Antibody Fv design against a DUF982 protein

The target was a DUF982 domain-containing protein from Rhizobiaceae.

Target sequence: MHVHSWKPAVEIEIGLGKYRHIATVEDAARQLLGDWPSSGKAFVRAQQACLDAIEEKASTDRARKAFIDACREADIFVRN

Starting Fv, numbered sequentially along each chain: VH: QVQLQESGPGLVKPSETLSLTCSVSGASMSDHLLIWIRQPAGKGLEWIGRFIIGENPNYNPSLRSRVTMSVDTSKNQFSLKLTSVTAADTAVYYCARDSIADLLRGENDYWGQGTLVTVSS VL: DIQMTQSPATLSASVGDRVSITCRASQSVYNYLAWYQQKPGKAPKLLIYKASNLQSGVPSRFSGSGSGSEFTLTISSLQPDDFAIYYCQQLLSNPWTFGQGTKVEIK

The predicted pose of the binder on its target:
């Protein structure tokens, strides 16, 4: 099964001072399908963008940008 | 080809723990969601929870205090424990397994056959 | 929790009839809506995903429509194999919730 990587990785805060390294579309999808704290427009767009990237209908960079937007909507801190 | 089979005791006493195992054959559990759903007799379906190996499980809030899901990768099995059961927990229990892509599409189509668990004194 | 309400609870119909089942969500679920068919003693079978997409192997007489909070499953010409219980499910937010079911039975 192909892994759909992106660069640079997205680092998201998962606890006090703890970060998760999200470097693939599949890892981002796991976050969205897991215990994700919101279900708004950016969340929906991120899931679709991840699906489109997995099906190779759109770029992994589009999925990366959509995932960051979903993080912002959910008030999840993304660090540089 | 891919087969899911639930197993466990058919009868559980009130206040005890219900324990079920889902055996997966013909495929890996890695990179898939592992799911439990139940259905009381003559009633609707209730989602219990989902789990991806390496991630925290996501449980139905109504059951969260009593539910634990776990996995045994060496046996290709995943399990459900539900504590402090009552007659209201009598149901057919289903396991399911779906790829991430399938769930992003809104598909949930790989179900086991179900196993009846009766909670009776 | 997002509540899913189906109507009718029971639908009596004849072979060849066009039947429709509705599903209402207590808040928008966008198009994150699936329809299932369940026959006695068997697990539910997926018919429709993402509100309107027909699952592979499902006959074309089944169709889904709607978005947001109102959804419809339609069987254009009811067949003997279609007498079953039908459920909708939202897959937008935790907990994933099902409608209470609609029994389609022979008139």
């Amino acid at each position: 099964m192909h892994v759909h990587s992106w660069k640079p990785a997205v680092e998201i805060e998962i606890g006090l001072g703890k970060y998760r390294h999200i470097a693939t579309v599949e890892d981002a999808a796991r976050q969205l399908l897991g215990d994700w704290p919101s279900s708004g427009k950016a969340f929906v767009r991120a899931q679709q963008a991840c699906l489109d990237a997995i099906e190779e209908k759109a770029s992994t960079d589009r999925a990366r940008k959509a995932f960051i937007d979903a993080c912002r909507e959910a008030d999840i801190f993304v660090r540089n | 080809q891919v087969q899911l089979q639930e197993s466990g005791p058919g009868l559980v006493k009130p206040s005890e723990t219900l324990s079920l195992t889902c055996s997966v054959s013909g495929a890996s559990m890695s990179d898939h969601l592992l799911i439990w759903i139940r259905q009381p007799a003559g009633k609707g379906l209730e989602w219990i929870g989902r789990f991806i190996i390496g991630e925290n499980p996501n449980y139905n809030p109504s059951l969260r205090s009593r539910v634990t899901m776990s996995v045994d990768t060496s046996k290709n099995q995943f399990s459900l424990k539900l504590t402090s059961v009552t007659a209201a927990d009598t149901a057919v229990y289903y396991c399911a397994r779906d790829s991430i892509a399938d769930l992003l599409r809104g598909e949930n189509d790989y179900w086991g056959q179900g196993t009846l668990v009766t909670v009776s004194s | 929790d997002i509540q899913m309400t189906q109507s009718p609870a029971t639908l009596s119909a004849s072979v060849g009839d066009r039947v429709s089942i509705t599903c209402r969500a207590s808040q928008s679920v966008y198009n994150y809506l699936a329809w299932y068919q369940q026959k006695p003693g068997k697990a539910p079978k997926l018919l429709i995903y993402k509100a309107s997409n027909l699952q592979s192997g499902v006959p074309s007489r089944f169709s889904g429509s709607g978005s947001g909070s109102e959804f419809t499953l339609t069987i254009s010409s009811l067949q003997p194999d279609d007498f079953a219980i039908y459920y909708c499910q939202q897959l937008l937010s935790n907990p994933w919730t099902f409608g209470q079911g609609t029994k389609v039975e022979i008139k």

All structures and binding changes here were predicted by a model of each variant's interface, and none was measured.

Round 1. Heavy E55D was flagged as probably indistinguishable from the starting design in predicted binding. The CDR-H2 glutamate had formed a salt bridge with R20 on a target strand. Aspartate kept the charge but, one carbon shorter, made no lasting contact, which suggested that the bridge contributed little. The starting sequence remained the working design.

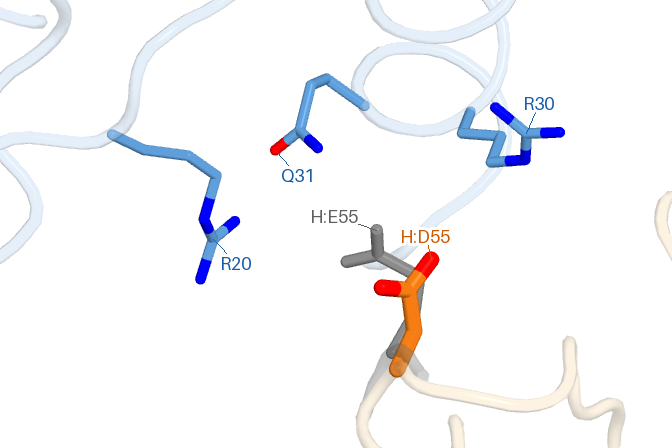
Heavy E55D near target R20, R30 and Q31, with the old side chain in gray, the new one in orange and target residues in blue. The close-ups each come from a single predicted structure, whose polar contacts are dashed; the description keeps to bonds found in a majority of the models.

Round 2. Heavy D31Y was evaluated, and this binder was predicted to bind more weakly than the working design. The CDR-H1 aspartate had paired with R30 on a target helix, whereas tyrosine rested against target M1. A neutral ring could not preserve the salt bridge, and its new contact apparently did not compensate. The aspartate was kept.

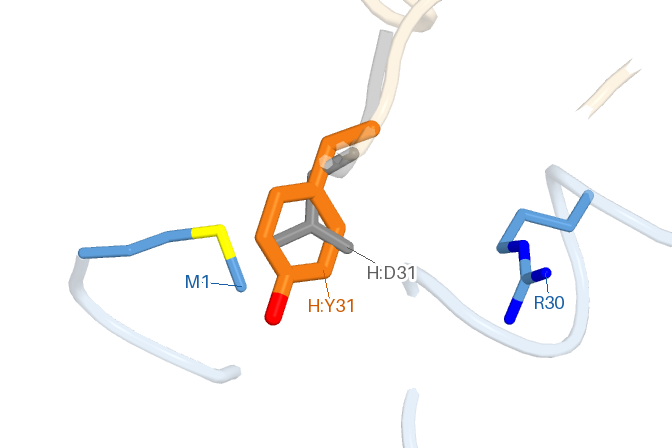
Heavy D31Y with target M1 and R30.

Round 3. With heavy I100N in place, the binder fell far short of the working design in predicted binding. The CDR-H3 isoleucine had lain against target R30 and L33, but asparagine held no stable contact. The pose also shifted, and heavy L104 lost its contact with target C50. A polar amide was probably a poor partner for leucine and the hydrocarbon stem of arginine. The replacement was dropped.

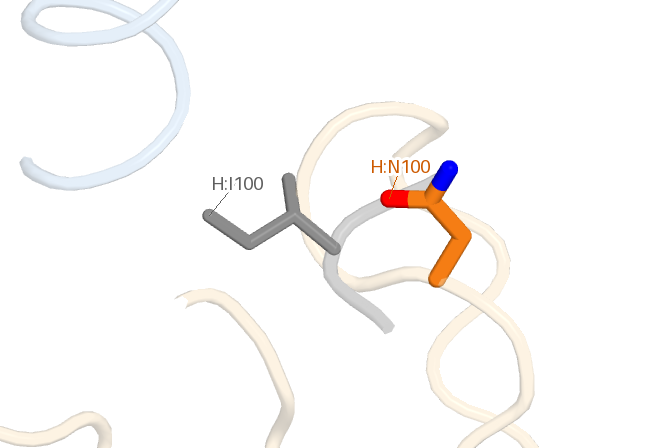
Heavy I100N, with the old binder laid onto the new pose.

Round 4. The predicted binding call for light Y30R was a loss against the working design. The CDR-L1 tyrosine had covered K41 and V44 on a target helix, and arginine retained only V44. Placing a positive charge near the target lysine may have added to the cost. The tyrosine stayed.

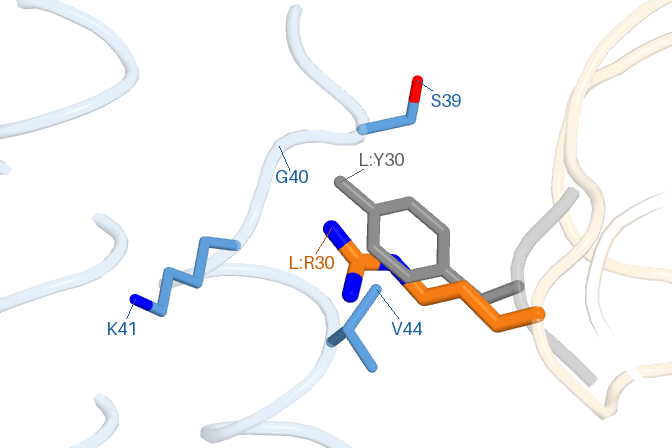
Light Y30R with target S39, G40, K41 and V44.

Round 5. Light N94T was flagged as probably level with the working design in modelled binding. Neither asparagine nor threonine engaged the target consistently from this CDR-L3 position, so exchanging one small polar side chain for another seemed to disturb little. The replacement was not carried forward.

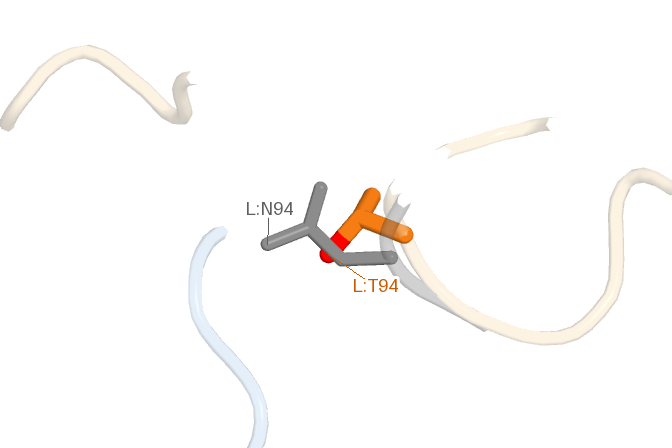
Close-up of light N94T.

Round 6. Light Y30L was evaluated and was predicted to bind far more weakly than the working design. Like arginine, leucine kept the contact with target V44 and lost the one with K41. Since leucine is neutral, charge repulsion could not explain both results, and a hydrophobic contact with V44 did not appear sufficient to stand in for the ring. The tyrosine was again retained.

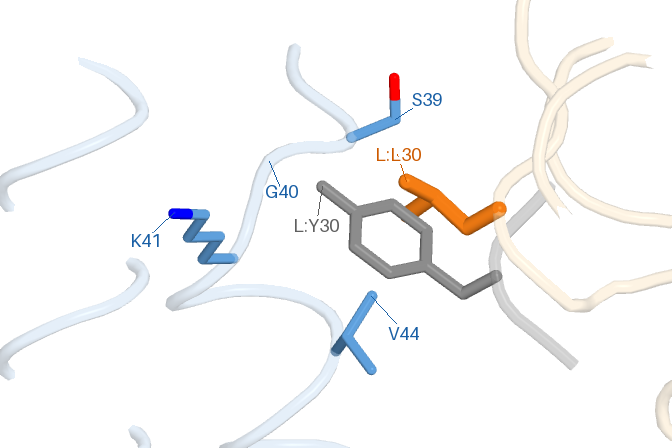
Light Y30L with target S39, G40, K41 and V44.

Round 7. With heavy R50K in place, the binder was predicted to outperform the working design. The CDR-H2 arginine had hydrogen-bonded to the backbone of target L33 and G34, where a helix gave way to a loop. Lysine bonded only to L33, while heavy N58 gained a contact with target D35. The slimmer side chain may have let CDR-H2 settle against that loop while still donating a hydrogen bond. Heavy K50 entered the working design.

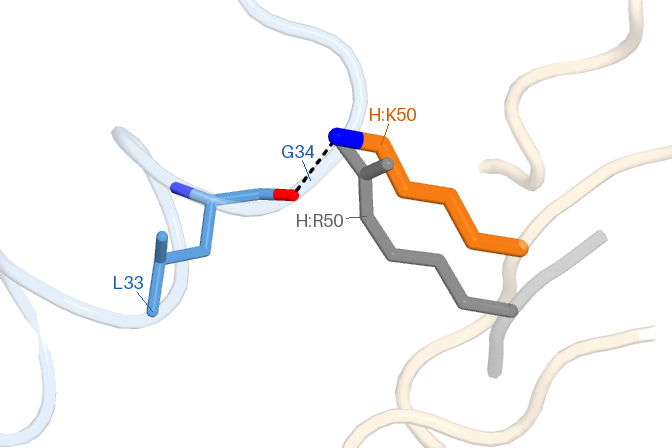
Heavy R50K with target L33 and G34.

Round 8. The computed binding call for heavy E55G was essentially no change. In the updated working design, the glutamate made salt bridges with target R20 and R30 and a hydrogen bond with Q31. Glycine gave up all of them. As with aspartate earlier, these polar contacts seemed dispensable, perhaps because water could satisfy the same groups about as well. The glutamate was left in place.

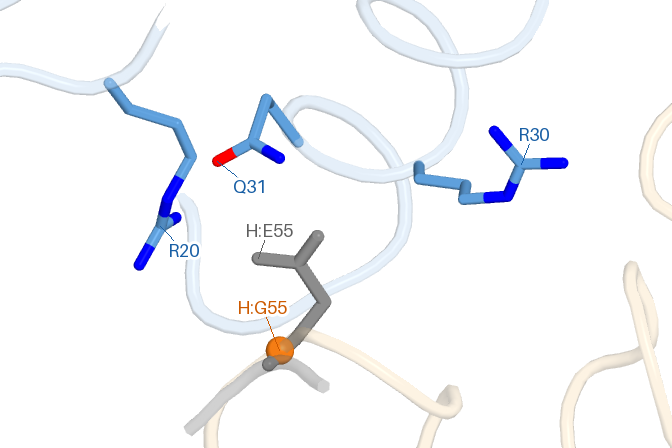
Heavy E55G with target R20, R30 and Q31.

Round 9. Heavy L33I was flagged as probably tighter than the working design in predicted binding. Both isomers only grazed target L33 from CDR-H1, and the differences lay elsewhere. Heavy I52 gained a contact with target L33 as heavy I100 lost its own, and light Y30 added packing against target G40 and a hydrogen bond to the K41 backbone. Moving the side-chain branch nearer the backbone may have adjusted how the neighbouring loops sat. Heavy I33 was carried forward.

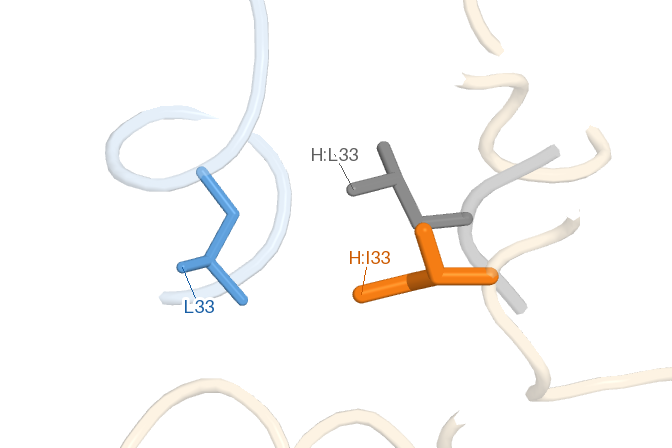
Heavy L33I with target L33.

Round 10. Light Y30L was evaluated on this new background, and the binder was expected to bind more weakly than the working design. Tyrosine now lay across target G40, K41 and V44 and hydrogen-bonded to the K41 backbone. Leucine merely brushed V44, and heavy L104 lost contact with target A29. The direction agreed with round 6, suggesting that leucine fitted poorly at the start of this target helix. It was not kept.

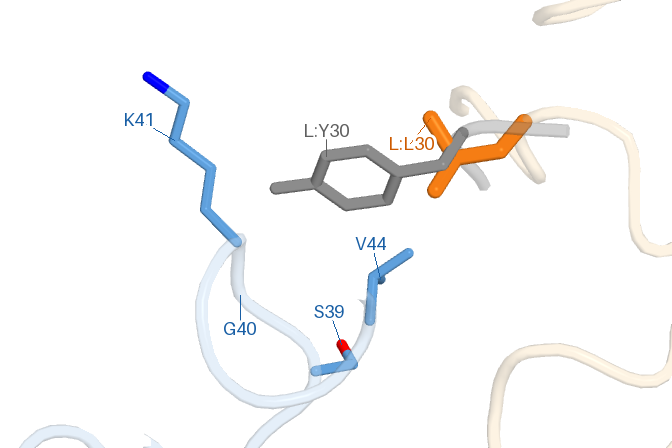
Light Y30L beside target S39, G40, K41 and V44.

Round 11. With heavy E107K in place, the binder outperformed the working design in predicted binding. Neither residue at this CDR-H3 position had a persistent target contact, so the contacts did not explain the gain. Reversing the charge might have altered the loop's conformation or its longer-range electrostatics. Heavy K107 joined heavy I33 and K50 in the working design.

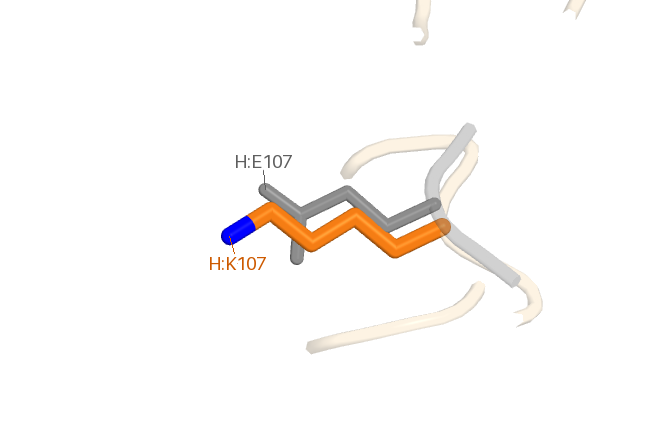
Close-up of heavy E107K.

Round 12. The predicted binding call for heavy L104I was a large loss. The CDR-H3 leucine had nestled among target A29, L33, Q47, C50 and L51, a mostly hydrophobic pocket between helices. Isoleucine no longer reached A29 or C50. The heavy N58 contact with target G34 and the light K50 hydrogen bond to target Q48 also disappeared. Because the isomers share size and nonpolar character, the result pointed to shape as the problem. Leucine was retained.

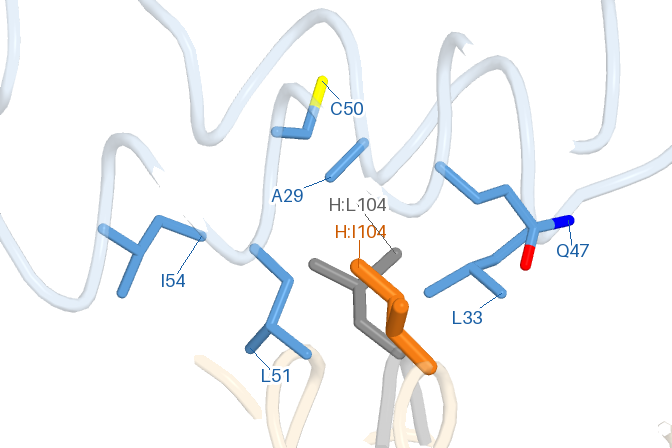
Heavy L104I with target A29, L33, Q47, C50, L51 and I54.

Round 13. Heavy I53Q was flagged as probably indistinguishable from the working design in computed binding. Isoleucine and glutamine each made only glancing contact with target R30 from CDR-H2. The position appeared peripheral enough to accept either a nonpolar or a polar side chain, and the working design kept isoleucine.

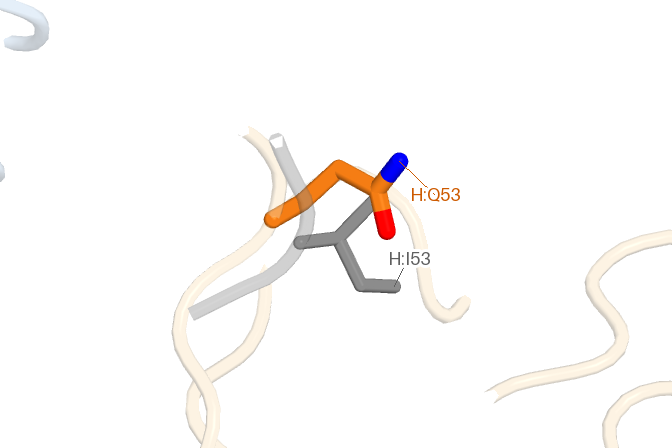
Close-up of heavy I53Q.

Round 14. Heavy L104N was evaluated, and its predicted binding was far weaker than that of the working design. Of leucine's pocket contacts, asparagine kept only a faint touch on target Q47. Light Y30 stopped packing against target K41, light K50 lost its bond to target Q48, and heavy N58 left target G34. New hydrogen bonds joined the heavy I53 backbone to target R30 and heavy N58 to target D35, and heavy L103 met target A29. These apparently could not make up for a short polar residue leaving the pocket unfilled. The replacement was dropped.

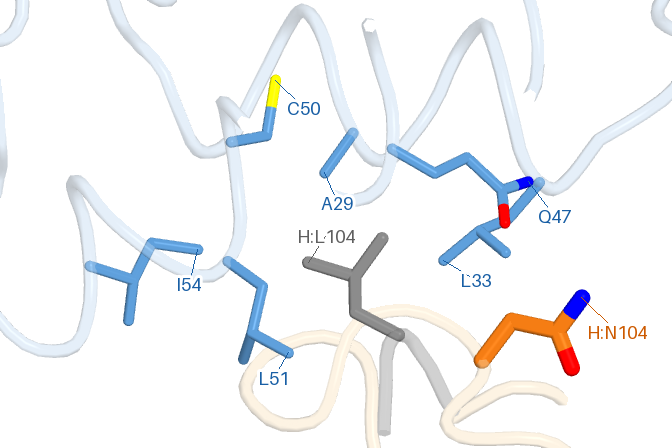
Heavy L104N with target A29, L33, Q47, C50, L51 and I54.

Round 15. With light Y30P in place, the binder was predicted to roughly match the working design. Proline only skimmed target V44, giving up tyrosine's packing and its hydrogen bond to the target K41 backbone, and light K50 lost its bond to target Q48. The contacts did not explain why this was tolerated when leucine and arginine had not been. Proline's rigid backbone may have compensated by steadying CDR-L1. Tyrosine stayed in the working design.

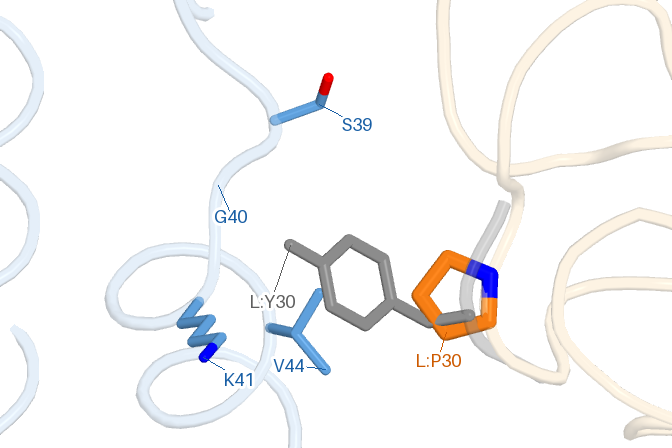
Light Y30P with target S39, G40, K41 and V44.

Round 16. The modelled binding call for heavy L103K was a loss. Lysine lay against target L33, as the CDR-H3 leucine had. Heavy K50 gained packing and a hydrogen bond at the target G34 backbone, while heavy N58 traded its packing against target G34 and D35 for a hydrogen bond to D35. The cost of holding a charge beside a hydrophobic patch may have outweighed the new bonds. Leucine was kept.

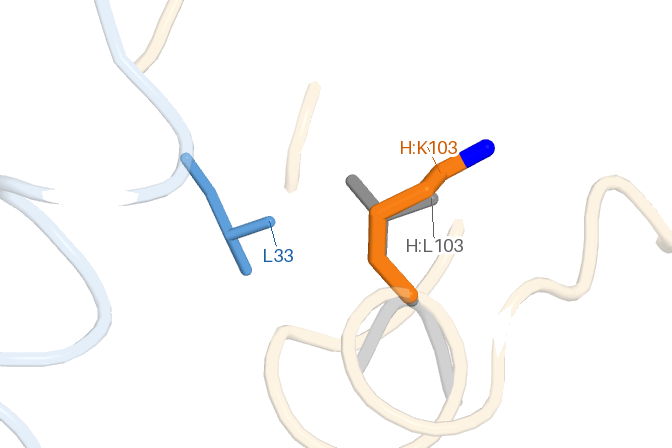
Heavy L103K with target L33.

Round 17. Heavy L104Q was flagged as probably far looser than the working design in predicted binding. Glutamine preserved leucine's contacts with target A29, L33, Q47 and L51 but missed C50, and heavy N58 lost contact with target G34. Occupying most of the pocket was seemingly not enough, plausibly because burying an amide among nonpolar groups is costly. The working design was unchanged.

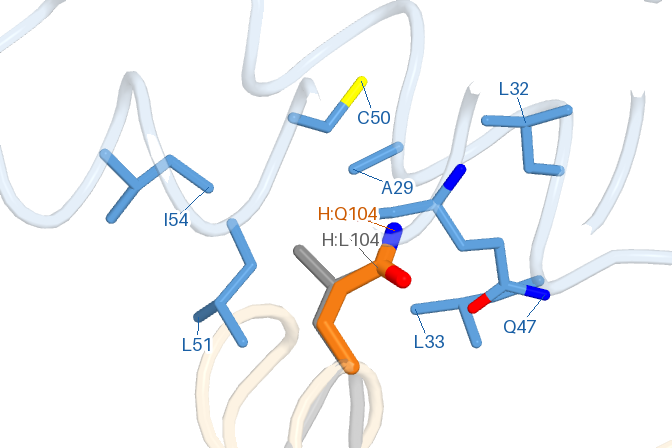
Heavy L104Q with target A29, L32, L33, Q47, C50, L51 and I54.

The best design overall carried heavy L33I, R50K and E107K, and its predicted binding was far better than that of the starting Fv, with a confidently modelled interface.

Final sequence: VH: QVQLQESGPGLVKPSETLSLTCSVSGASMSDHILIWIRQPAGKGLEWIGKFIIGENPNYNPSLRSRVTMSVDTSKNQFSLKLTSVTAADTAVYYCARDSIADLLRGKNDYWGQGTLVTVSS VL: DIQMTQSPATLSASVGDRVSITCRASQSVYNYLAWYQQKPGKAPKLLIYKASNLQSGVPSRFSGSGSGSEFTLTISSLQPDDFAIYYCQQLLSNPWTFGQGTKVEIK

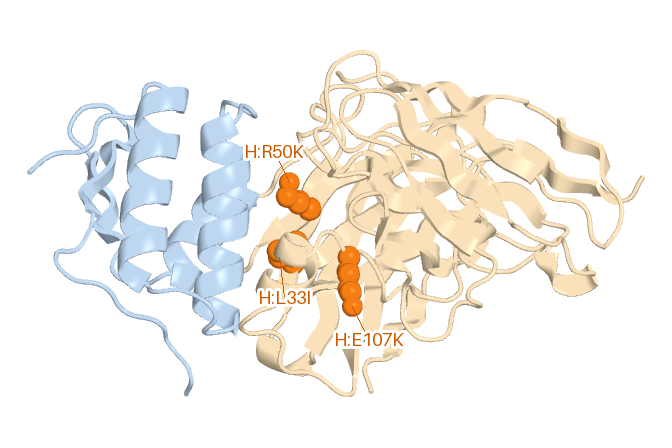
The whole final complex, with the target in pale blue, the binder in pale orange and side chains that differ from the start as orange spheres.

The predictions favored a binder that met the target's helices with a hydrophobic CDR-H3. The clearest preference was for leucine at heavy 104, seated among target A29, L33, Q47, C50 and L51. Both amides and even isoleucine brought large predicted losses there. Isoleucine at heavy 100, against target R30, was strongly preferred to asparagine, and leucine at heavy 103, against target L33, was preferred to lysine. Polar or charged replacements in this cluster were the main thing to avoid.

Around that core, the predictions favored lysine at heavy 50 for the target L33 backbone, isoleucine at heavy 33, and aspartate over tyrosine at heavy 31. They also favored lysine at heavy 107, although it had no direct partner. At light 30, facing target G40, K41 and V44, tyrosine or proline was preferred to leucine or arginine. The final interface also placed heavy I52 against target R30 and L33, heavy R105 against target L51 and E55, light Y32 against target V44 and Q47, and light L92 against target S39 and F43, but those positions were never varied. Heavy 53, heavy 55 and light 94 tolerated the replacements tried. Overall, the predictions favored keeping the hydrophobic core's side chains and adjusting the residues around it.